# Minibinder variants against a Pseudoalteromonas STAS/SEC14 domain-containing protein

Target, a STAS/SEC14 domain-containing protein from Pseudoalteromonas: MSNTSQKKAFSYSVDIYHNLGYILVVAQGCGSKSDIKNMYQTIGKAAKIAKIDKLILNGTQLTLDYSGSDVIKVLKMIARLFNHFYIARVITPADFKSDLIDVFAQRHALNIKSFFNEHDAYEWLITQS

Starting binder and first template: MKYELTVIGPNGEIIRFYSPSEKKLERIAKEMIKLLRKEGKRIRVFFSQDESSIRAIIIVEEN

This is the structural model for those sequences.
Amino acid sequence: MSNTSQKKAFSYSVDIYHNLGYILVVAQGCGSKSDIKNMYQTIGKAAKIAKIDKLILNGTQLTLDYSGSDVIKVLKMIARLFNHFYIARVITPADFKSDLIDVFAQRHALNIKSFFNEHDAYEWLITQS
Amino acid sequence: MKYELTVIGPNGEIIRFYSPSEKKLERIAKEMIKLLRKEGKRIRVFFSQDESSIRAIIIVEEN
Repeated sequence: MSNTSQKKAFSYSVDIYHNLGYILVVAQGCGSKSDIKNMYQTIGKAAKIAKIDKLILNGTQLTLDYSGSDVIKVLKMIARLFNHFYIARVITPADFKSDLIDVFAQRHALNIKSFFNEHDAYEWLITQS
Repeated sequence: MKYELTVIGPNGEIIRFYSPSEKKLERIAKEMIKLLRKEGKRIRVFFSQDESSIRAIIIVEEN
């Protein structure tokens, strides 16, 4: 019997708290390269209209359906769109051990930090200016 | 009274804006509509109100 991993459909929601000055994105399921690119492009458009540069991305239920050089290409696009943002990632401890995004952020001087819950992410984010 | 703006994308994306200011949400909605129309998108706009909230909804359809 072969082990077949179940793939959840990719979806996300964007909540823009204009009065508090930040954006919450919760993403889940198995995201393709185009899914992730489209999501960040949508976030960037909404953020520009709202004039908000603070983002919490909760990806605790998100998996990526791509690897290798595609990961780097997507991260480069993210860096171009969000180079002046403060981004708090909410991840699991398992994601933290295997995640290359923190290394990429350090190399590209991006203001990205990872957390294990939304409360800590928010607390860090509101201290940024 | 709560003020909300929801934008629903052609692939089911849900973007919600929250503000205590109706004027700020109205300006955001107008800017979003202008941008979407300039991109050639077909949109529908709905308004709803209940006892606790006023909501505007922009639905973006695929070309």

All structures and effects on binding described here are computed estimates, not experimental measurements.

## Trial 1

The binder replacements Arg16→Lys/Glu31→Gln reduce predicted affinity. Strand residue 16 keeps its backbone hydrogen bonds to target Val14 and Ile16 but loses its salt bridge to target Asp15. In the first helix, Gln31 packs against target Ile49, which Glu31 only grazes. The lost charge pair may outweigh this gain.

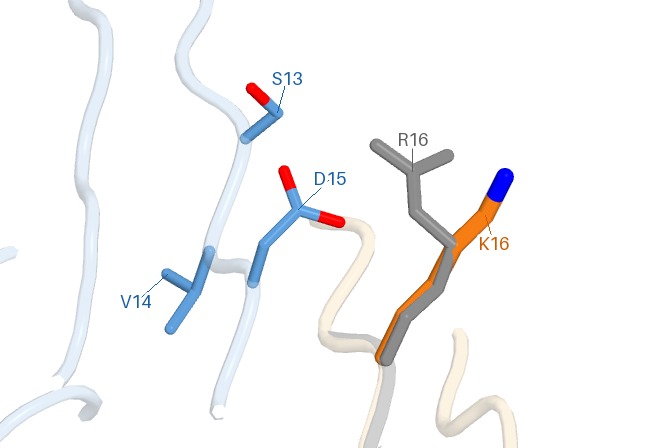
Arg16→Lys near target Ser13, Val14 and Asp15, with the old side chain gray, the new one orange and target residues blue. Here and below, any dashes link polar atoms that lie close in one sampled model; only those that persist from model to model count as bonds in the text.

## Trial 2

With Ile14→Leu, predicted binding is essentially unchanged. This loop residue hydrogen-bonds to target Val14 through its backbone, which either side chain allows. Leucine adds packing against target Ser13 without evident benefit, so the template keeps isoleucine.

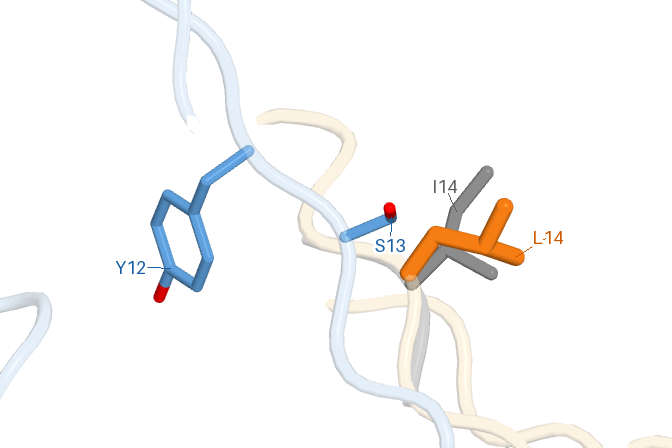
Ile14→Leu beside target Tyr12 and Ser13.

## Trial 3

Tyr18→Trp/Ile28→Leu is expected to hurt considerably. In the template, strand residue Tyr18 hydrogen-bonds to target Asp15 and packs against target Tyr17, while helical Ile28 meets target His18 and Ile49. The variant has no reliable binding mode, so whether the larger ring or the altered branching is responsible remains open.

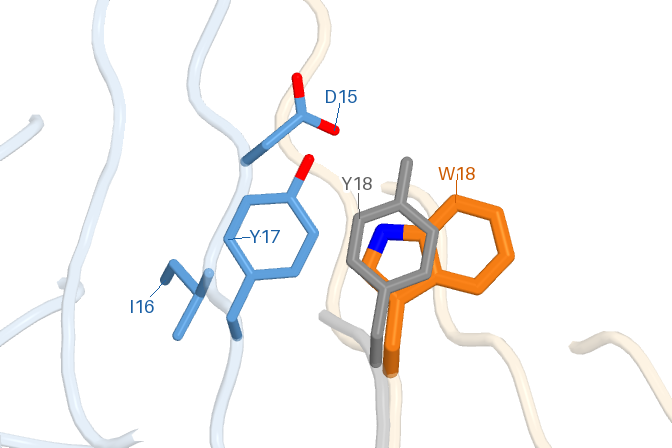
Tyr18→Trp with target Asp15, Ile16 and Tyr17.

## Trial 4

Predicted affinity falls sharply with Ile28→Ser/Glu31→Tyr. The model cannot place this variant with confidence. Small, polar serine would give up the packing of Ile28 against target His18 and Ile49, and tyrosine adds bulk near the same Ile49. Either change could disturb how the helix sits.

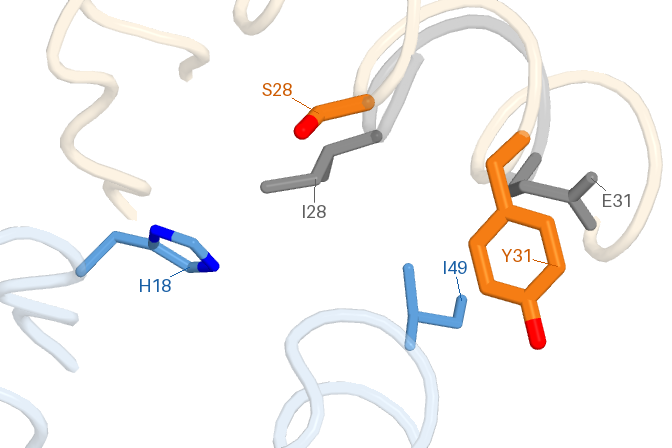
Ile28→Ser/Glu31→Tyr, overlaid on the template's pose, near target His18 and Ile49.

## Trial 5

For Glu13→Ile/Phe17→Lys, the predicted effect is strongly negative. No dependable complex emerges. In the template, loop residue Glu13 rests on target Tyr12, and strand residue Phe17 lies against target Ile16 and Ala50. Putting a charge on this nonpolar patch is a plausible cause, although it is not tested alone.

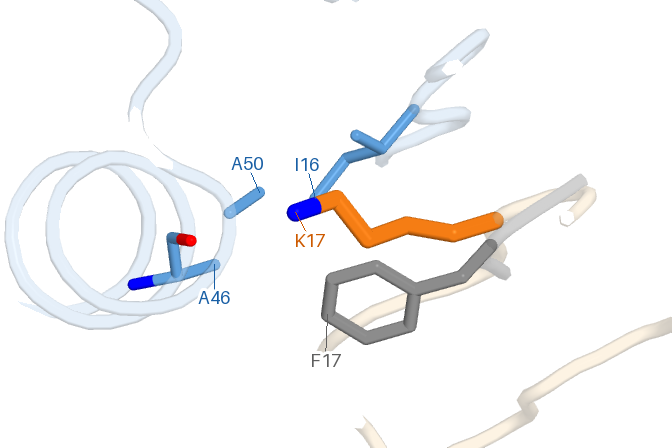
Phe17→Lys, overlaid on the template's pose, with target Ile16, Ala46 and Ala50.

## Trial 6

Phe17→Arg/Ile28→Val greatly reduces predicted binding. The binder's placement is again uncertain. Arginine, like lysine, brings a charge to where the ring meets target Ile16 and Ala50, and valine shortens the side chain that reaches target His18 and Ile49. Both could weaken hydrophobic packing.

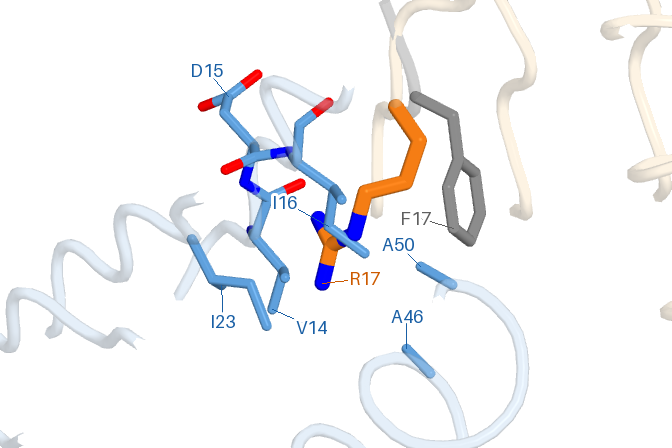
Phe17→Arg, overlaid on the template's pose, among target residues including Ile16, Ala46 and Ala50.

## Trial 7

Predicted affinity rises with Phe17→Tyr/Tyr18→His. Binder Tyr17 retains the packing on target Ile16 and Ala50 and adds both packing and a hydrogen bond to the backbone at target Ala46, which binder Ile15 now also touches. Binder His18 preserves the contacts of the former tyrosine, including the hydrogen bond to target Asp15. The added hydroxyl is an attractive explanation, but the replacements are not separated. Both enter the template.

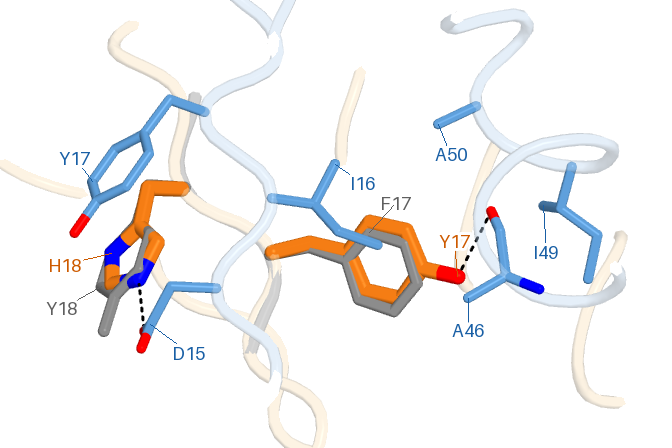
Phe17→Tyr/Tyr18→His with target Asp15, Ile16, Tyr17, Ala46, Ile49 and Ala50.

## Trial 8

Lys24→Leu is expected to enhance affinity. Both side chains pack against target His18 from the first helix, but leucine offers the ring an uncharged, nonpolar surface, which may be cheaper to bury. Binder His18 also gains packing against target Ile16. Leu24 is carried forward.

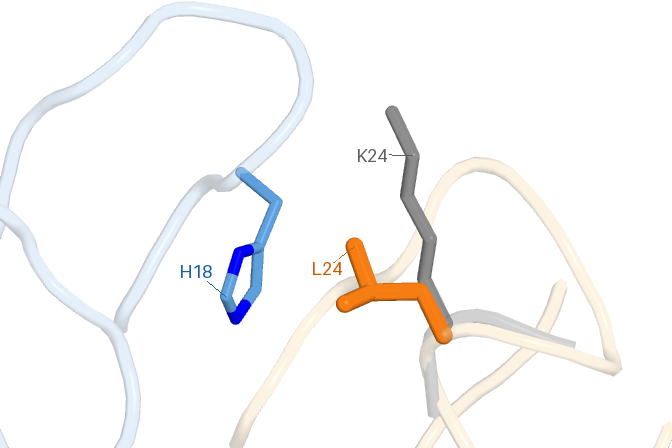
Lys24→Leu against target His18.

## Trial 9

The predicted effect of Pro10→Val is negative. Neither residue makes a persistent contact with the target, yet binder His18 loses its packing on target Ile16, and binder Ile28 loses its packing on target His18. Proline may act indirectly, by restraining the loop that leads into the binding strand.

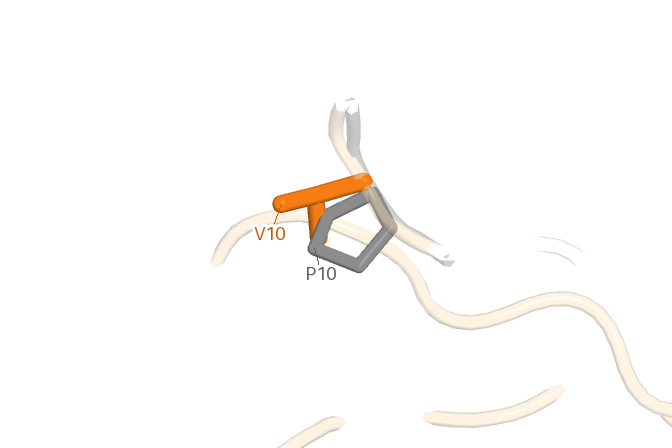
Pro10→Val, with no target residue near enough to be drawn.

## Trial 10

Glu31→Asp/Leu35→Phe lowers predicted affinity. Aspartate, like glutamate, only brushes target Ile49. Phe35 packs against target Lys45 and Ile49, whereas the template's leucine makes little contact. The contacts do not explain the decline, though aspartate's low helix propensity could contribute.

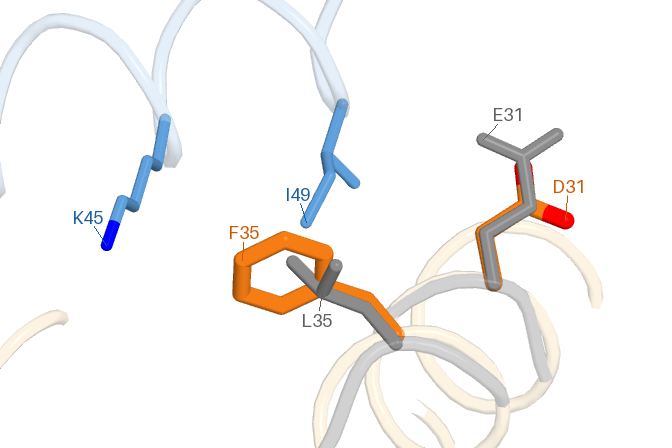
Glu31→Asp/Leu35→Phe beside target Lys45 and Ile49.

## Trial 11

Predicted binding is much reduced by Ile14→Glu/Pro20→Met. These loop residues flank the binding strand. Glu14 keeps the backbone bond to target Val14, and Met20 retains packing on target Asn19 while adding a hydrogen bond to it through the backbone. However, binder Tyr17 loses its contacts with target Ala46 and Ala50, suggesting that the strand seats less well despite the local gain.

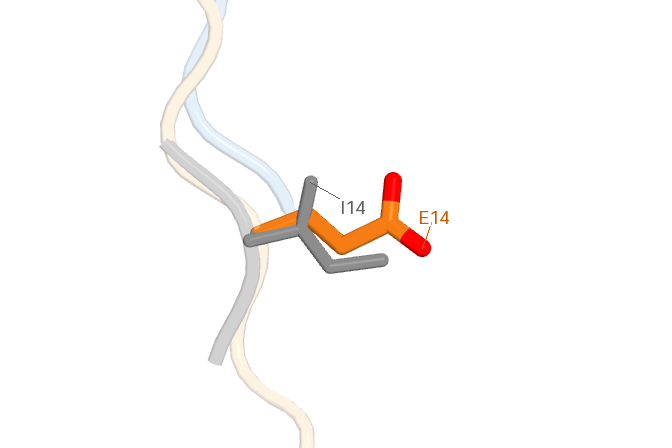
Ile14→Glu, with no target residue within drawing range.

## Trial 12

Ile15→Phe/Met32→Ala is expected to reduce affinity substantially. On the strand, Phe15 still meets target Val14 and Thr42 but exchanges Ala46 for Tyr12. On the helix, Ala32 lacks methionine's reach to target Ile49. Binder Tyr17 and Pro20 gain contacts with target His18, but Tyr17 leaves target Ala46 and binder Ile28 leaves target His18. Added bulk at one position and a gap at the other may both spoil the fit.

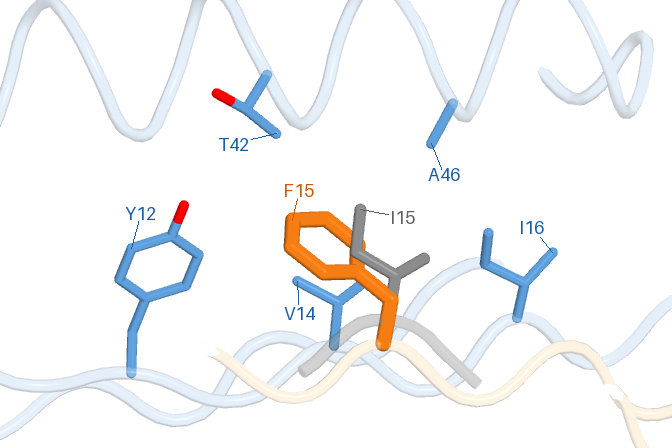
Ile15→Phe among target Tyr12, Val14, Ile16, Thr42 and Ala46.

## Trial 13

With Glu31→Val/Glu39→Arg, predicted affinity falls steeply. The salt bridge from helical Glu39 to target Lys45 gives way to neighboring positive charges, which presumably repel. Val31 loses even the faint contact with target Ile49, and binder Tyr17 disengages from target Ala46 and Ala50.

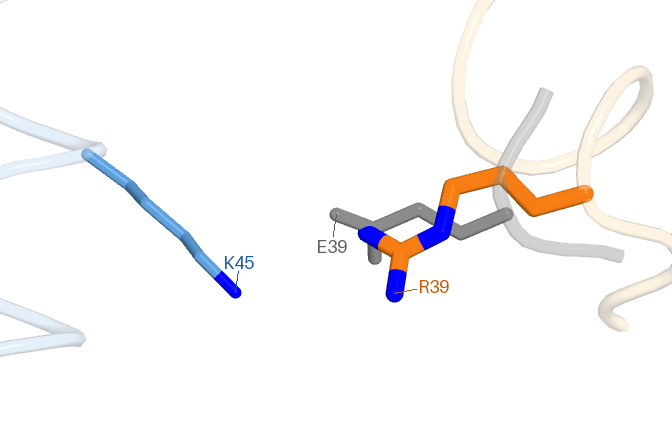
Glu39→Arg next to target Lys45.

## Trial 14

Predicted binding is improved by Glu13→Pro/Lys38→Ser. Pro13 packs on target Tyr12, as glutamate does, and may stiffen the loop ahead of the strand. Helical position 38 has no lasting target contact in either form. Binder Pro20 gains packing on target His18 and binder Glu31 on target Ile49, while binder Ile15 loses target Thr42. Neither replacement can be credited alone, and both join the template.

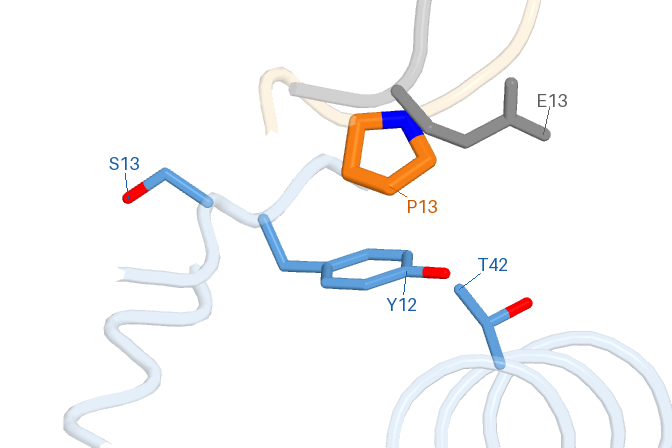
Glu13→Pro near target Tyr12, Ser13 and Thr42.

## Trial 15

His18→Thr has a large negative predicted effect. Binder His18 hydrogen-bonds to target Asp15, packs along target Asp15, Ile16 and Tyr17, and pairs with the backbone of target Ile16 and His18. Threonine retains only marginal contact, and binder Tyr17 loses target Ala50. At the binder's loop, Ile14 takes over from Pro13 against target Tyr12. Threonine is probably too short to substitute for the polar ring.

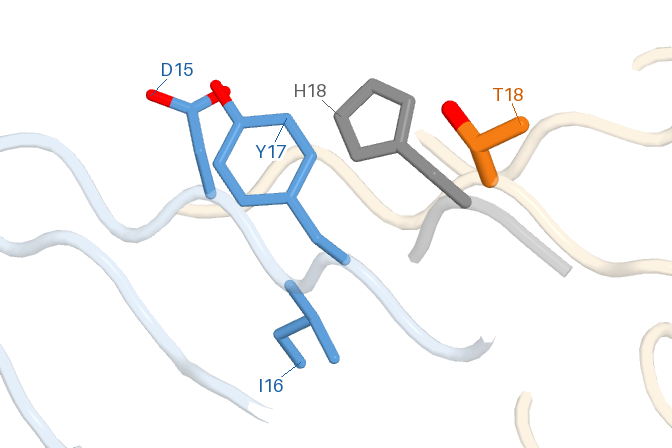
His18→Thr facing target Asp15, Ile16 and Tyr17.

## Trial 16

Pro20→Ser/Glu39→Ser is expected to hurt badly. Neither serine holds a target contact, so proline's packing on target His18 and Asn19 and glutamate's salt bridge to target Lys45 disappear. The binder shifts: its Ile14 and Ile15 leave target Val14, and its residues 14 to 16 engage target Tyr12. The lost contacts may help keep the strands in register.

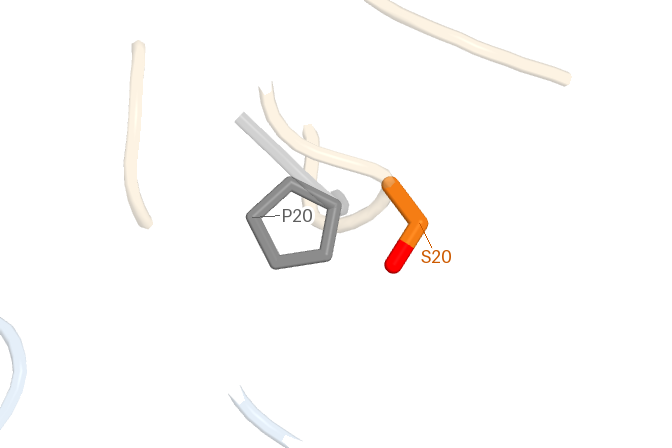
Pro20→Ser, with the template overlaid on the new pose and no target residue close enough to show.

## Trial 17

Predicted affinity drops markedly for Arg16→Lys/Glu39→Asn. The model finds no convincing pose. Asparagine cannot form a salt bridge with target Lys45, and in trial 1 Lys16 fails to maintain the one with target Asp15. Losing both charge pairs could account for the outcome.

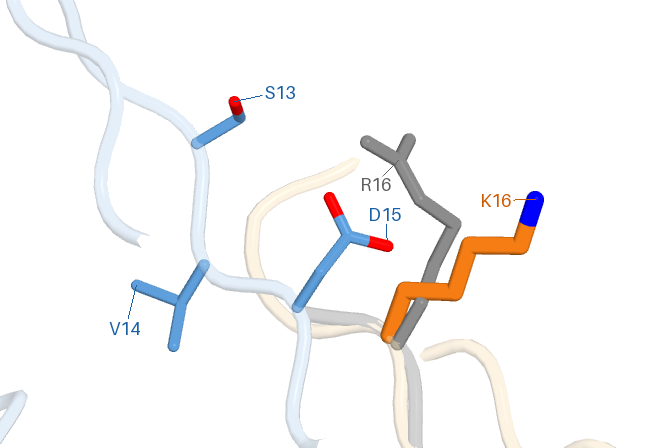
Arg16→Lys, overlaid on the template's pose, with target Ser13, Val14 and Asp15.

## Trial 18

Ser19→Leu/Asp50→Thr is expected to help. At the end of the binding strand, Leu19 packs against target His18, which serine scarcely reaches, and binder Ile28 gains contact with target Ala50. Position 50, on the binder's third strand, has no steady contact before or after. Fuller cover of the histidine is a plausible reason, although an indirect contribution from Thr50 cannot be excluded. Both replacements are retained.

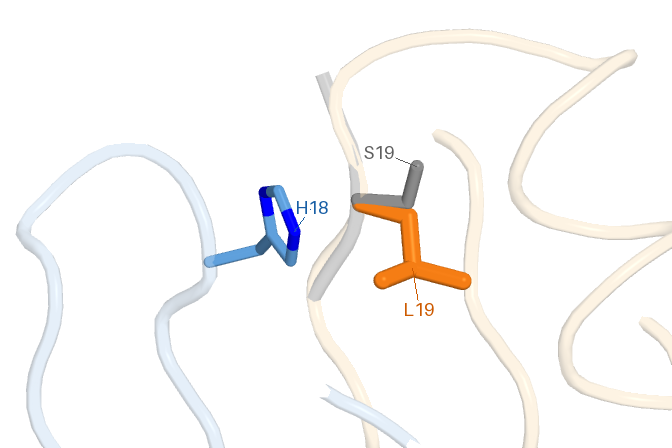
Ser19→Leu against target His18.

## Final design

The best design is that of trial 18: MKYELTVIGPNGPIIRYHLPSEKLLERIAKEMIKLLRSEGKRIRVFFSQTESSIRAIIIVEEN

It carries Glu13→Pro/Phe17→Tyr/Tyr18→His/Ser19→Leu/Lys24→Leu/Lys38→Ser/Asp50→Thr. Its predicted binding is greatly improved over the starting binder, and its interface is modelled with confidence.

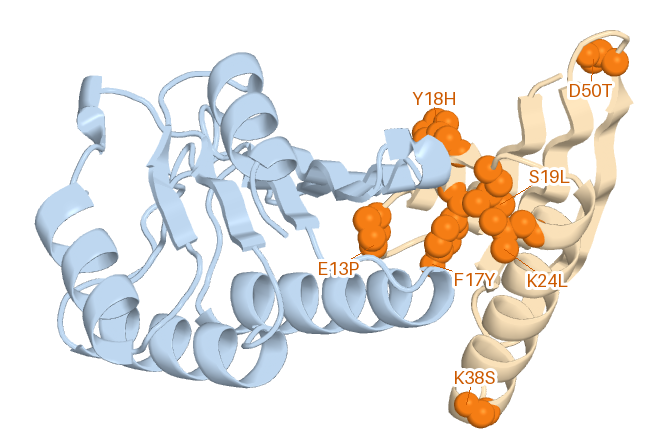
The final complex, with the target pale blue, the binder pale orange and side chains that differ from the start as orange spheres.

## What the predictions favor

The predictions favor a binder strand that pairs, through the backbone of residues 14, 16 and 18, with target Val14, Ile16 and His18. Along it, binder Ile15 packs on target Val14, Arg16 forms a salt bridge with target Asp15, and His18 hydrogen-bonds to the same aspartate. Position 17 suits an aromatic ring on target Ile16, Ala46 and Ala50, with tyrosine also bonding to the Ala46 backbone.

Nonpolar side chains are favored around target His18, supplied by binder Leu19, Pro20 and Leu24, and against target Tyr12, supplied by Pro13. From the binder's helix, Ile28, Glu31 and Met32 cover target Ile49, while Leu35 and the acidic Glu39 engage target Lys45.

The clearest changes to avoid, each tested alone, are threonine at binder position 18 and valine in place of Pro10. Paired replacements also argue against a positive charge at 17, lysine at 16, loss of the acid at 39, and departures from Ile15, Pro20, Ile28 or Met32, although their individual costs are unresolved. Added contacts, such as those of Leu14 or Phe35, do not by themselves ensure higher predicted affinity.